Mutational analysis of a minibinder against an antitoxin Xre-like protein

The target is an antitoxin Xre-like helix-turn-helix domain-containing protein.

Target sequence: MNSASTATVLAEAVLNTADLLGLSQTQLATVMGLDLASMNQIEISAVLEPASAHGEAGLLLIRLYQSLSTLTGDDSEWIDYFMNAFNTATDGIPIQQIQTREGLEKVLMVVEALNNR

Starting binder sequence: MRSAEEIYRELKEIIAEYRDAVIAGAPEEELERIIERFRRVAEEYIGIAPPEDREEVREILGELPKDPFLVGVLMVKVAQMVERHIEALRRQ

In silico complex, binder last:
């Protein structure tokens, strides 16, 4: 798969994932480490370079959704509850926690560990 | 004794009821009643399950967490286990 095709697929997957996790555009920009103008450009162009810091954050976000889907049986109401309620395993509110790279990696690690129990 | 399919259908009902109760902020005694229904249905599965499933369900039932979301995750895990068992039976 060439870089342009991969970058388009990643952008579309990240935008779809953000919708499924209930992220606002501002929240998604923060997760990605982007200002809002740059996030708007990604939404318009549908291009996100996988080998960038922003692309890496996007891949982690996709993994998070995939793991949550498995845990919850793809129940959108359970996923929404997980993201927005205090979670004792992550020691915080996941939608807030993922807005730092450290928090995103922590929440992902917890969710993947729950899948392996 | 109920079939794996009947058990699976009731587990899905329990999971949806539990989820709705948790989201609605239902009192602990309501959540406990749903959990007790889950325990009874999970024990029915133990009665028909292969050995590895029996052991895993017993472990789950032996120490349910206090966090409502984690309880829900374990309910889904049991339902997925039953679903895989049904799929295995259909391929015989």
């Amino acid at each position: 798969m060439n870089s342009a095709s991969t970058a388009t697929v990643l952008a579309e997957a990240v935008l779809n994932t953000a919708d499924l996790l209930g992220l606002s555009q501002t929240q998604l920009a923060t997760v990605m480490g982007l200002d809002l103008a740059s996030m708007n450009q990604i939404e318009i162009s549908a291009v996100l370079e996988p080998a960038s810091a922003h692309g890496e954050a996007g891949l982690l976000l996709i993994r998070l959704y995939q793991s949550l889907s498995t845990l919850t049986g793809d129940d959108s109401e359970w996923i929404d509850y997980f993201m927005n309620a205090f979670n004792t395993a992550t020691d915080g509110i996941p939608i807030q926690q993922i807005q730092t790279r450290e928090g995103l990696e922590k929440v992902l690690m917890v969710v993947e560990a729950l899948n392996n129990r | 004794m109920r079939s794996a399919e009947e058990i699976y259908r009731e587990l899905k009902e329990i999971i949806a009821e539990y989820r709705d109760a948790v989201i609605a902020g239902a009192p602990e005694e309501e959540l406990e009643r749903i959990i007790e229904r889950f325990r009874r249905v999970a024990e029915e599965y133990i009665g028909i399950a292969p050995p590895e499933d029996r052991e895993e369900v017993r472990e789950i039932l032996g120490e349910l967490p206090k966090d409502p979301f984690l309880v829900g995750v374990l309910m889904v895990k049991v339902a997925q286990m039953v679903e895989r068992h049904i799929e295995a039976l259909r391929r015989q």

All structures and effects described here are predictions from a structural model and have not been verified by experiment.

The first mutant of the starting binder, which is the initial reference, carries V22L in helix 1, where Val22 packs against target Trp78 and Tyr81. It is predicted to bind much more weakly. No reliable pose emerges, so contacts cannot explain the loss.

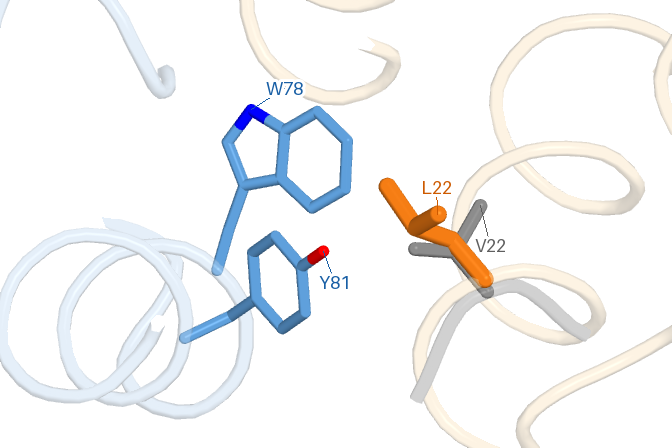
V22L beside target Trp78 and Tyr81, with the old side chain gray, the new one orange and target residues blue. Only one of the repeated predictions is pictured each time, with dashes for its possible hydrogen bonds; the text goes by what most predictions agree on, which may be fewer bonds.

The next mutant combines R19L, D20E, I23Q and L70A. Binder Arg19 forms salt bridges with target Asp75 and Glu77, Asp20 lies near that glutamate, Ile23 touches target Glu77 and Tyr81, and Leu70 meets target Leu114. The set is predicted to destabilize the complex. Its pose is uncertain, but removing the salt bridges may contribute.

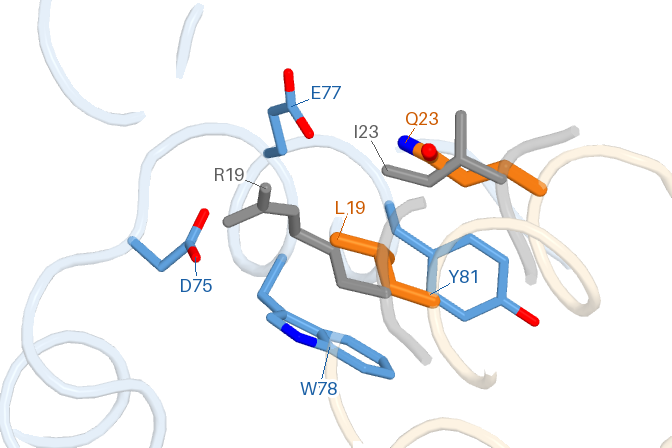
R19L and I23Q with target Asp75, Glu77, Trp78 and Tyr81.

V22L is then paired with V76I in helix 4, where Val76 rests on target Thr72. Weaker binding is predicted. Leu22 keeps the valine's partners and Ile76 also reaches target Trp78, but binder Gln80 loses its hydrogen bond to the target Thr70 backbone. The added bulk may shift the fit.

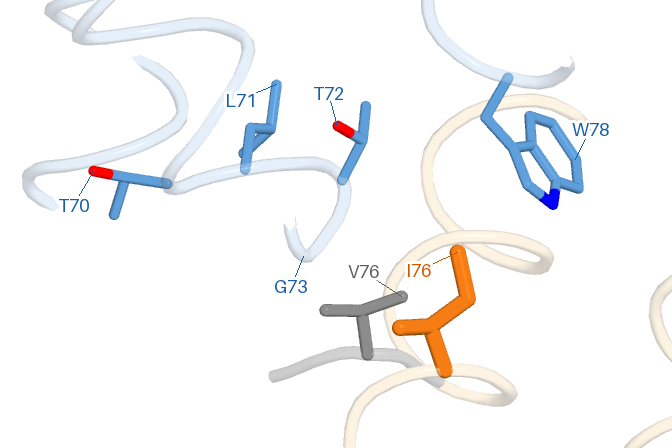
V76I with target Thr70 to Gly73 and Trp78.

L70E and V76I together alter the helix 4 residues touching target Leu114 and Thr72, respectively. This mutant is predicted to bind much more tightly and becomes the reference. Both positions keep their partners, and binder Asp67 loses a hydrogen bond to target Thr88, so the contacts do not explain the gain. Glutamate may suit the positive charge of nearby target Arg117.

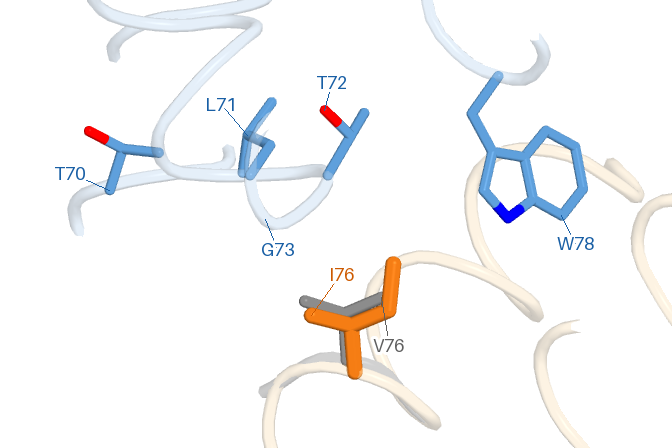
V76I among target Leu71, Thr72 and Trp78.

G72A adds a methyl group to helix 4 where Gly72 grazes target Trp78. The mutation is predicted to destabilize the complex. Ala72 packs against the tryptophan, but binder Ile23 loses target Tyr81, suggesting that in this background one contact comes at another's expense.

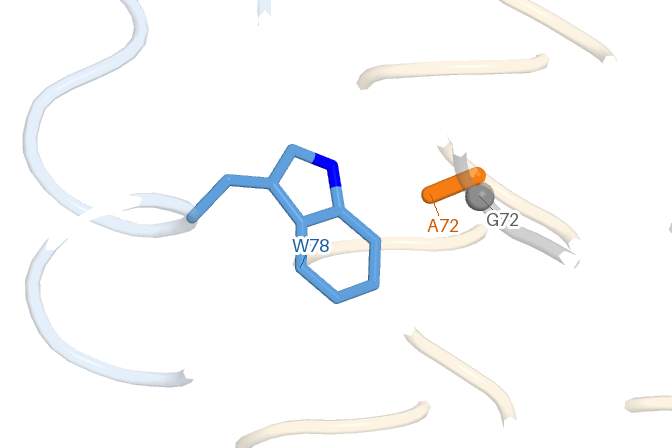
G72A beside target Trp78.

V22L returns on the reference carrying Glu70 and Ile76, with Val22 still against target Trp78 and Tyr81. It is predicted to stabilize the complex and is carried forward. Leu22 holds both rings, binder Ile15 gains target Trp78, and binder Asp67 hydrogen-bonds to the side chain and backbone of target Thr88, although Ile23 loses target Glu77. Only L70E separates this design from the earlier V22L and V76I mutant, so Glu70 matters here, perhaps by favoring a seating that accommodates leucine.

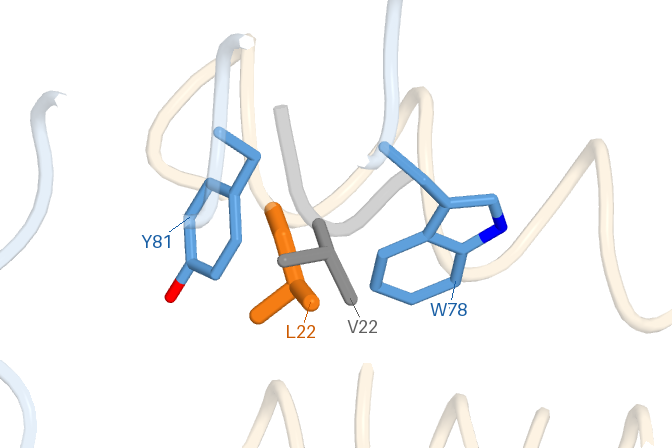
V22L with target Trp78 and Tyr81.

R19L removes the arginine paired with target Asp75 and Glu77, while G72F replaces the glycine next to target Trp78. Binding is predicted to be much weaker, with no dependable pose. Lost charge pairing and crowding of the tryptophan are both plausible causes.

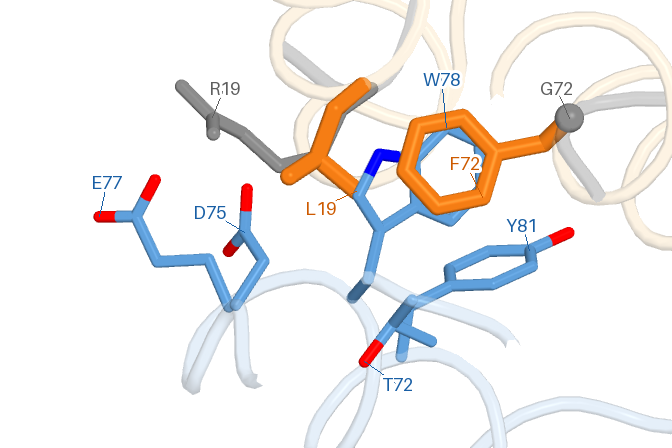
R19L and G72F overlaid on the reference pose, with target Asp75, Glu77 and Trp78.

D67L, E70Q, V73W and K77D affect helix 4 and the preceding loop. In the reference, Asp67 bonds to target Thr88, Val73 touches target Leu71, and Glu70 and Lys77 engage the side chain and backbone, respectively, of target Arg117. Strong destabilization is predicted. The binder cannot be placed reliably, possibly because several polar contacts are altered at once.

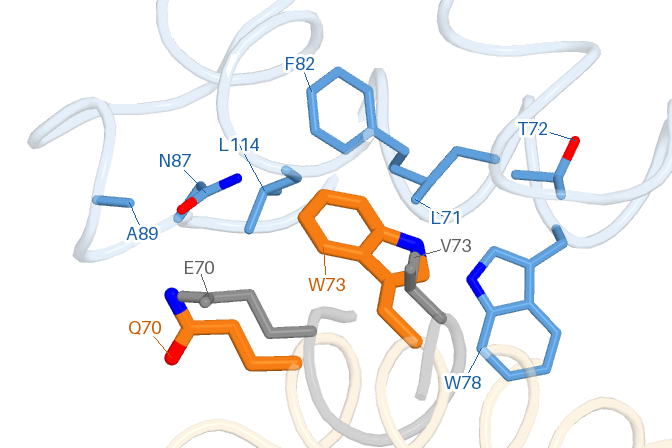
V73W and E70Q with target Leu71, Phe82 and Leu114.

R19L, D67W, V73L and I76F replace residues that contact the target at Asp75 and Glu77, at Thr88, at Leu71, and at Thr72 and Trp78, respectively. The mutant is predicted to bind far more weakly and has no settled pose. Hydrophobic bulk may be a poor substitute for salt bridges and hydrogen bonds.

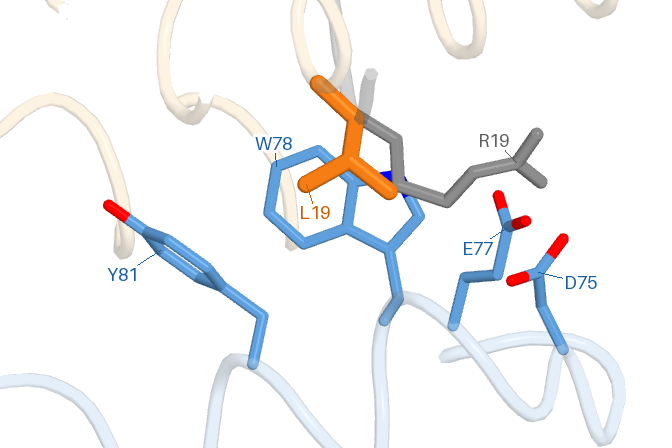
R19L with target Asp75, Glu77, Trp78 and Tyr81.

L74D changes a helix 4 leucine with no persistent target contact. Predicted binding is essentially unchanged, and the reference stays. Asp74 forms a salt bridge with target Arg117, but binder Lys77 now lies near that same positive charge and Ile23 loses target Tyr81. These effects may cancel.

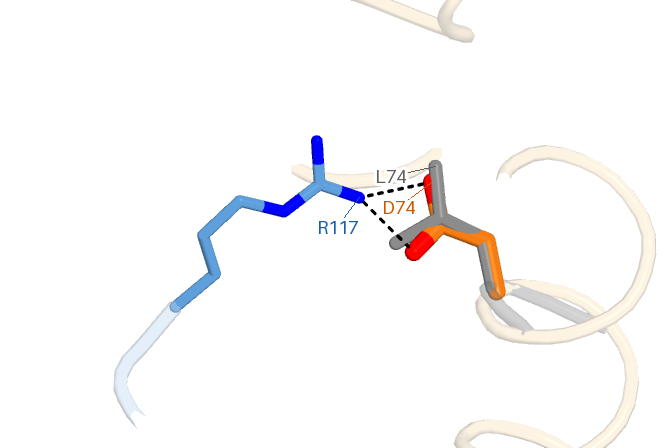
L74D beside target Arg117.

I15F, R19N, E70I and V73Y change residues whose target partners include Trp78, Glu77, Arg117 and Leu71, respectively. They are predicted to destabilize the complex severely. The binder adopts a different pose, with Phe15 and Asn19 on target Gln66, Ile70 on target Val9 and Leu59, and Tyr73 hydrogen-bonded to target Glu12 and Asn16. This probably reflects loss of the original fit.

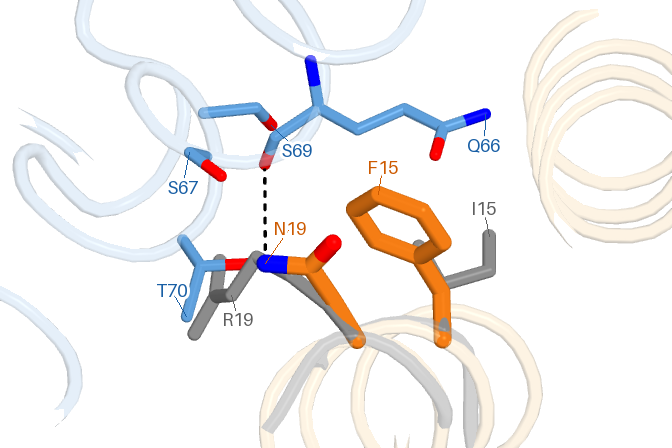
R19N and I15F near target Gln66, with the reference binder overlaid on the mutant's pose.

Another mutant carries R19K, E28R, D67E and F69L. Arg19 and Asp67 make the polar contacts already described, Glu28 in helix 2 has no lasting target partner, and Phe69 nestles among target Leu68, Thr72, Trp78, Tyr81, Phe82 and Leu114. Much weaker binding is predicted, without a trustworthy pose. Since the interface mutations preserve charge or hydrophobicity, side-chain shape may matter too.

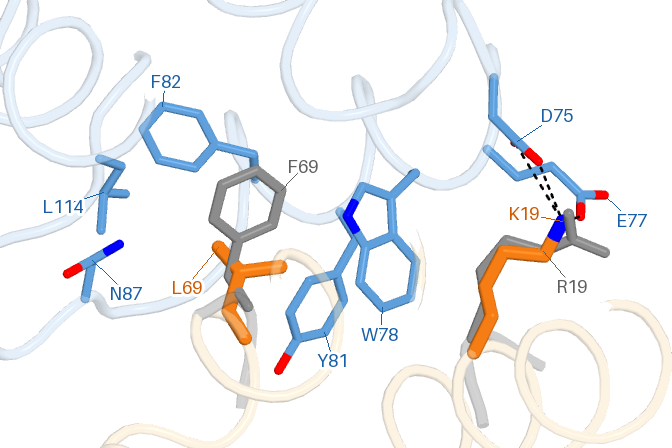
F69L and R19K with target Glu77, Trp78, Tyr81 and Phe82.

D20E, D67E, F69W and E70W alter the aspartates near target Glu77 and Thr88, the pocket phenylalanine, and the glutamate paired with target Arg117. The complex is predicted to be greatly destabilized. Glu67 retains the hydrogen bonds, Trp69 bonds to the target Trp78 backbone but loses target Thr72, and Trp70 cannot form the salt bridge. Either new tryptophan could be responsible.

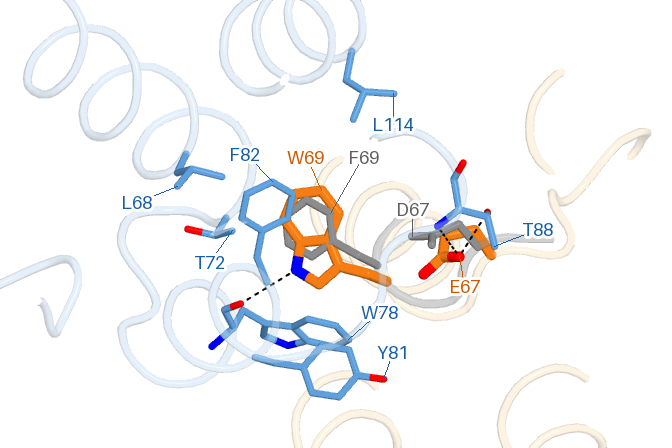
F69W and D67E with target Trp78, Tyr81, Phe82 and Thr88.

D20E and G72A are next combined with M81I and V82A. Asp20 sits near the like charge of target Glu77, Gly72 skims target Trp78, and binder Met81 and Val82 make no regular target contact. The mutant is predicted to bind more tightly and becomes the reference. Ala72 packs on the tryptophan and Glu20 no longer stays near target Glu77, though Arg19 loses its salt bridge to target Asp75. Reduced repulsion may help, but no mutation is isolated, and G72A alone was unfavorable on an earlier reference.

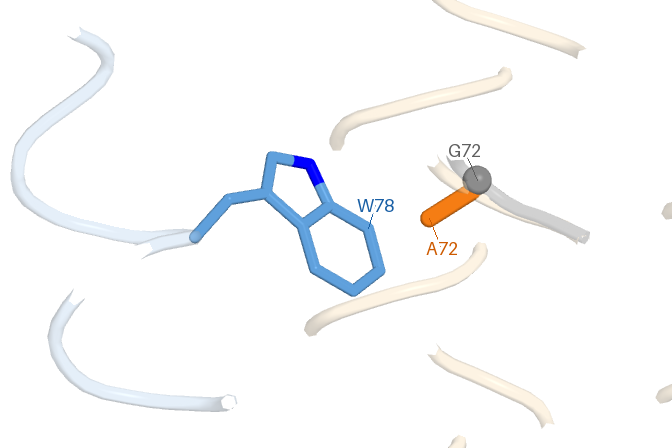
G72A next to target Trp78.

I15V, R19V, D67A and I76R replace three residues lying against target Trp78 and the aspartate bonded to target Thr88. Predicted binding is far weaker, and no clear pose results. The mutations probably strip packing and polar anchors while putting a charge on a largely nonpolar patch.

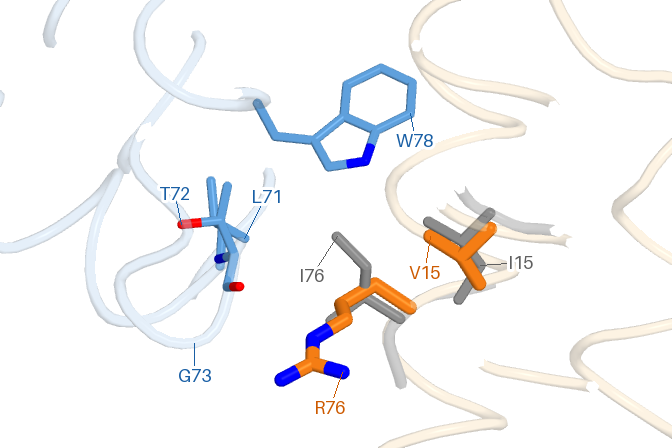
I76R and I15V overlaid on the reference pose, with target Thr72 and Trp78.

P68Y replaces a proline at the start of helix 4 that only brushes target Tyr81. It is predicted to destabilize the complex strongly. The tyrosine makes no better contact, and binder Phe69 loses target Leu68. Proline may help position the neighboring phenylalanine by constraining the backbone.

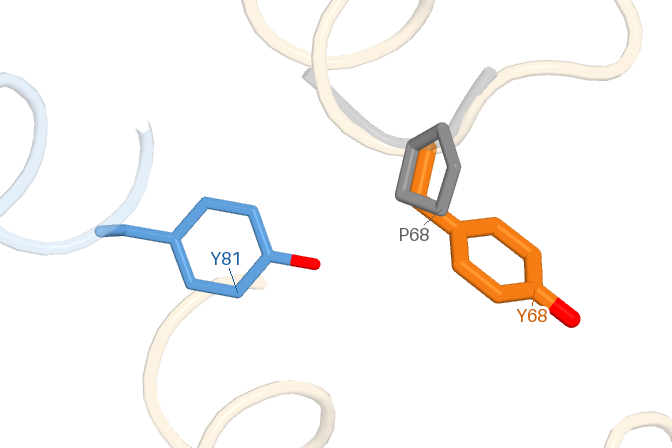
P68Y beside target Tyr81.

R19P, D67E, F69I and E70D change the residues facing target Glu77, Thr88, the aromatic pocket and Leu114, respectively. This mutant is expected to bind much more weakly, and its placement is unresolved. Proline may distort helix 1, and isoleucine may fill the pocket poorly.

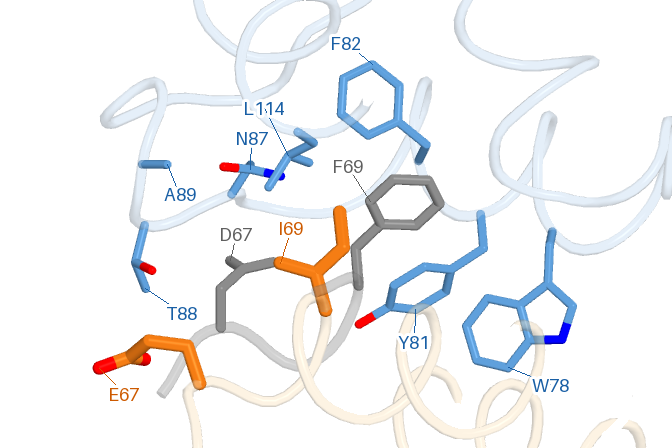
F69I and D67E overlaid on the reference pose, with target Tyr81, Phe82 and Thr88.

R2S, at a loop position without steady target contact, accompanies L22V, E70Q and A72G. Leu22 and Ala72 touch target Trp78, and Glu70 touches target Leu114. A large destabilization is predicted. Val22 and Gln70 keep their partners and Arg19 regains target Asp75, but Gly72 scarcely reaches the tryptophan, Ile15 loses it, and Asp67 loses its bond to the target Thr88 backbone. Looser packing and the missing charge at binder position 70 may both contribute.

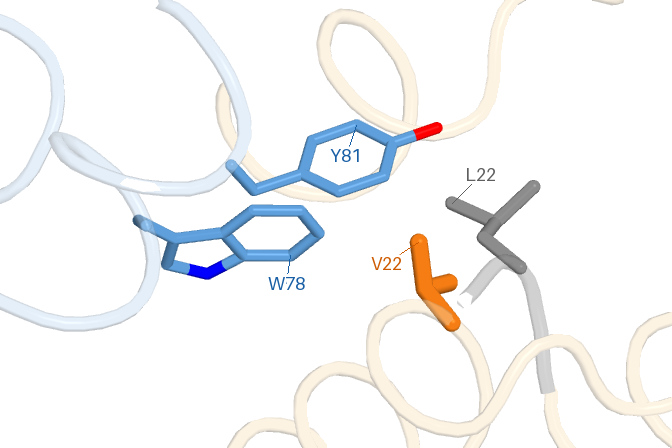
L22V with target Trp78 and Tyr81.

I15K and R19F replace two residues on target Trp78, the arginine also pairing with target Glu77. The mutant is predicted to bind far more weakly, with no credible pose. Placing a charge at a packing position and removing one opposite an acid probably mismatches both sites.

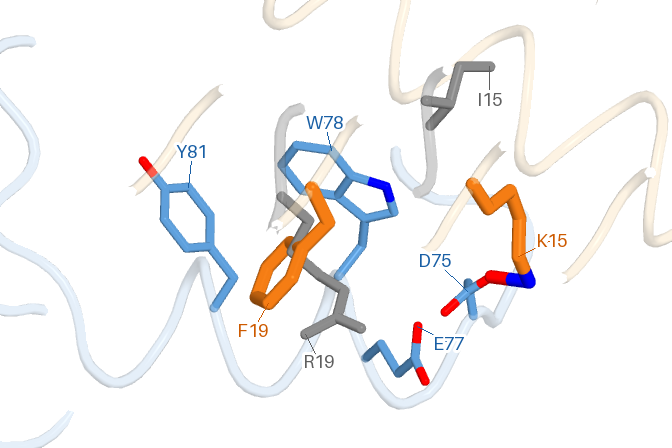
R19F and I15K with target Asp75, Glu77, Trp78 and Tyr81.

The best design carries D20E, V22L, L70E, G72A, V76I, M81I and V82A, and is predicted to bind much more tightly than the starting binder, through a confidently modelled interface.

Final binder sequence: MRSAEEIYRELKEIIAEYREALIAGAPEEELERIIERFRRVAEEYIGIAPPEDREEVREILGELPKDPFEVAVLMIKVAQIAERHIEALRRQ

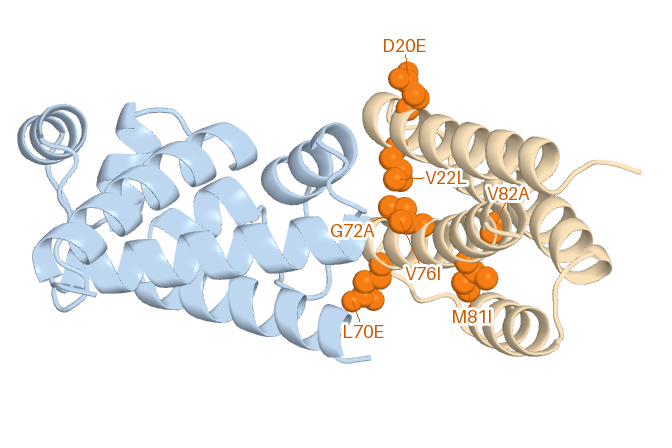
The final complex, with the target pale blue, the binder pale orange and side chains that differ from the start as orange spheres.

The predictions favor a binder that surrounds target Trp78 with Ile15, Tyr18, Arg19, Leu22, Ala72 and Ile76, sets Val73 against target Leu71, and places Phe69 among target Leu68, Thr72, Tyr81, Phe82 and Leu114. Modest nonpolar enlargements at binder positions 22, 72 and 76 are favored only in some combinations. Around this core, the preferred residues are an arginine at 19 to pair with target Glu77, an aspartate at 67 to hydrogen-bond to target Thr88, a glutamate at 70 beside target Leu114, and a proline at 68. The predictions argue against replacing binder Arg19 or Phe69, putting aromatic side chains at 72, 73 or 76, or adding positive charges at 15 or 76, although those changes were examined only alongside others.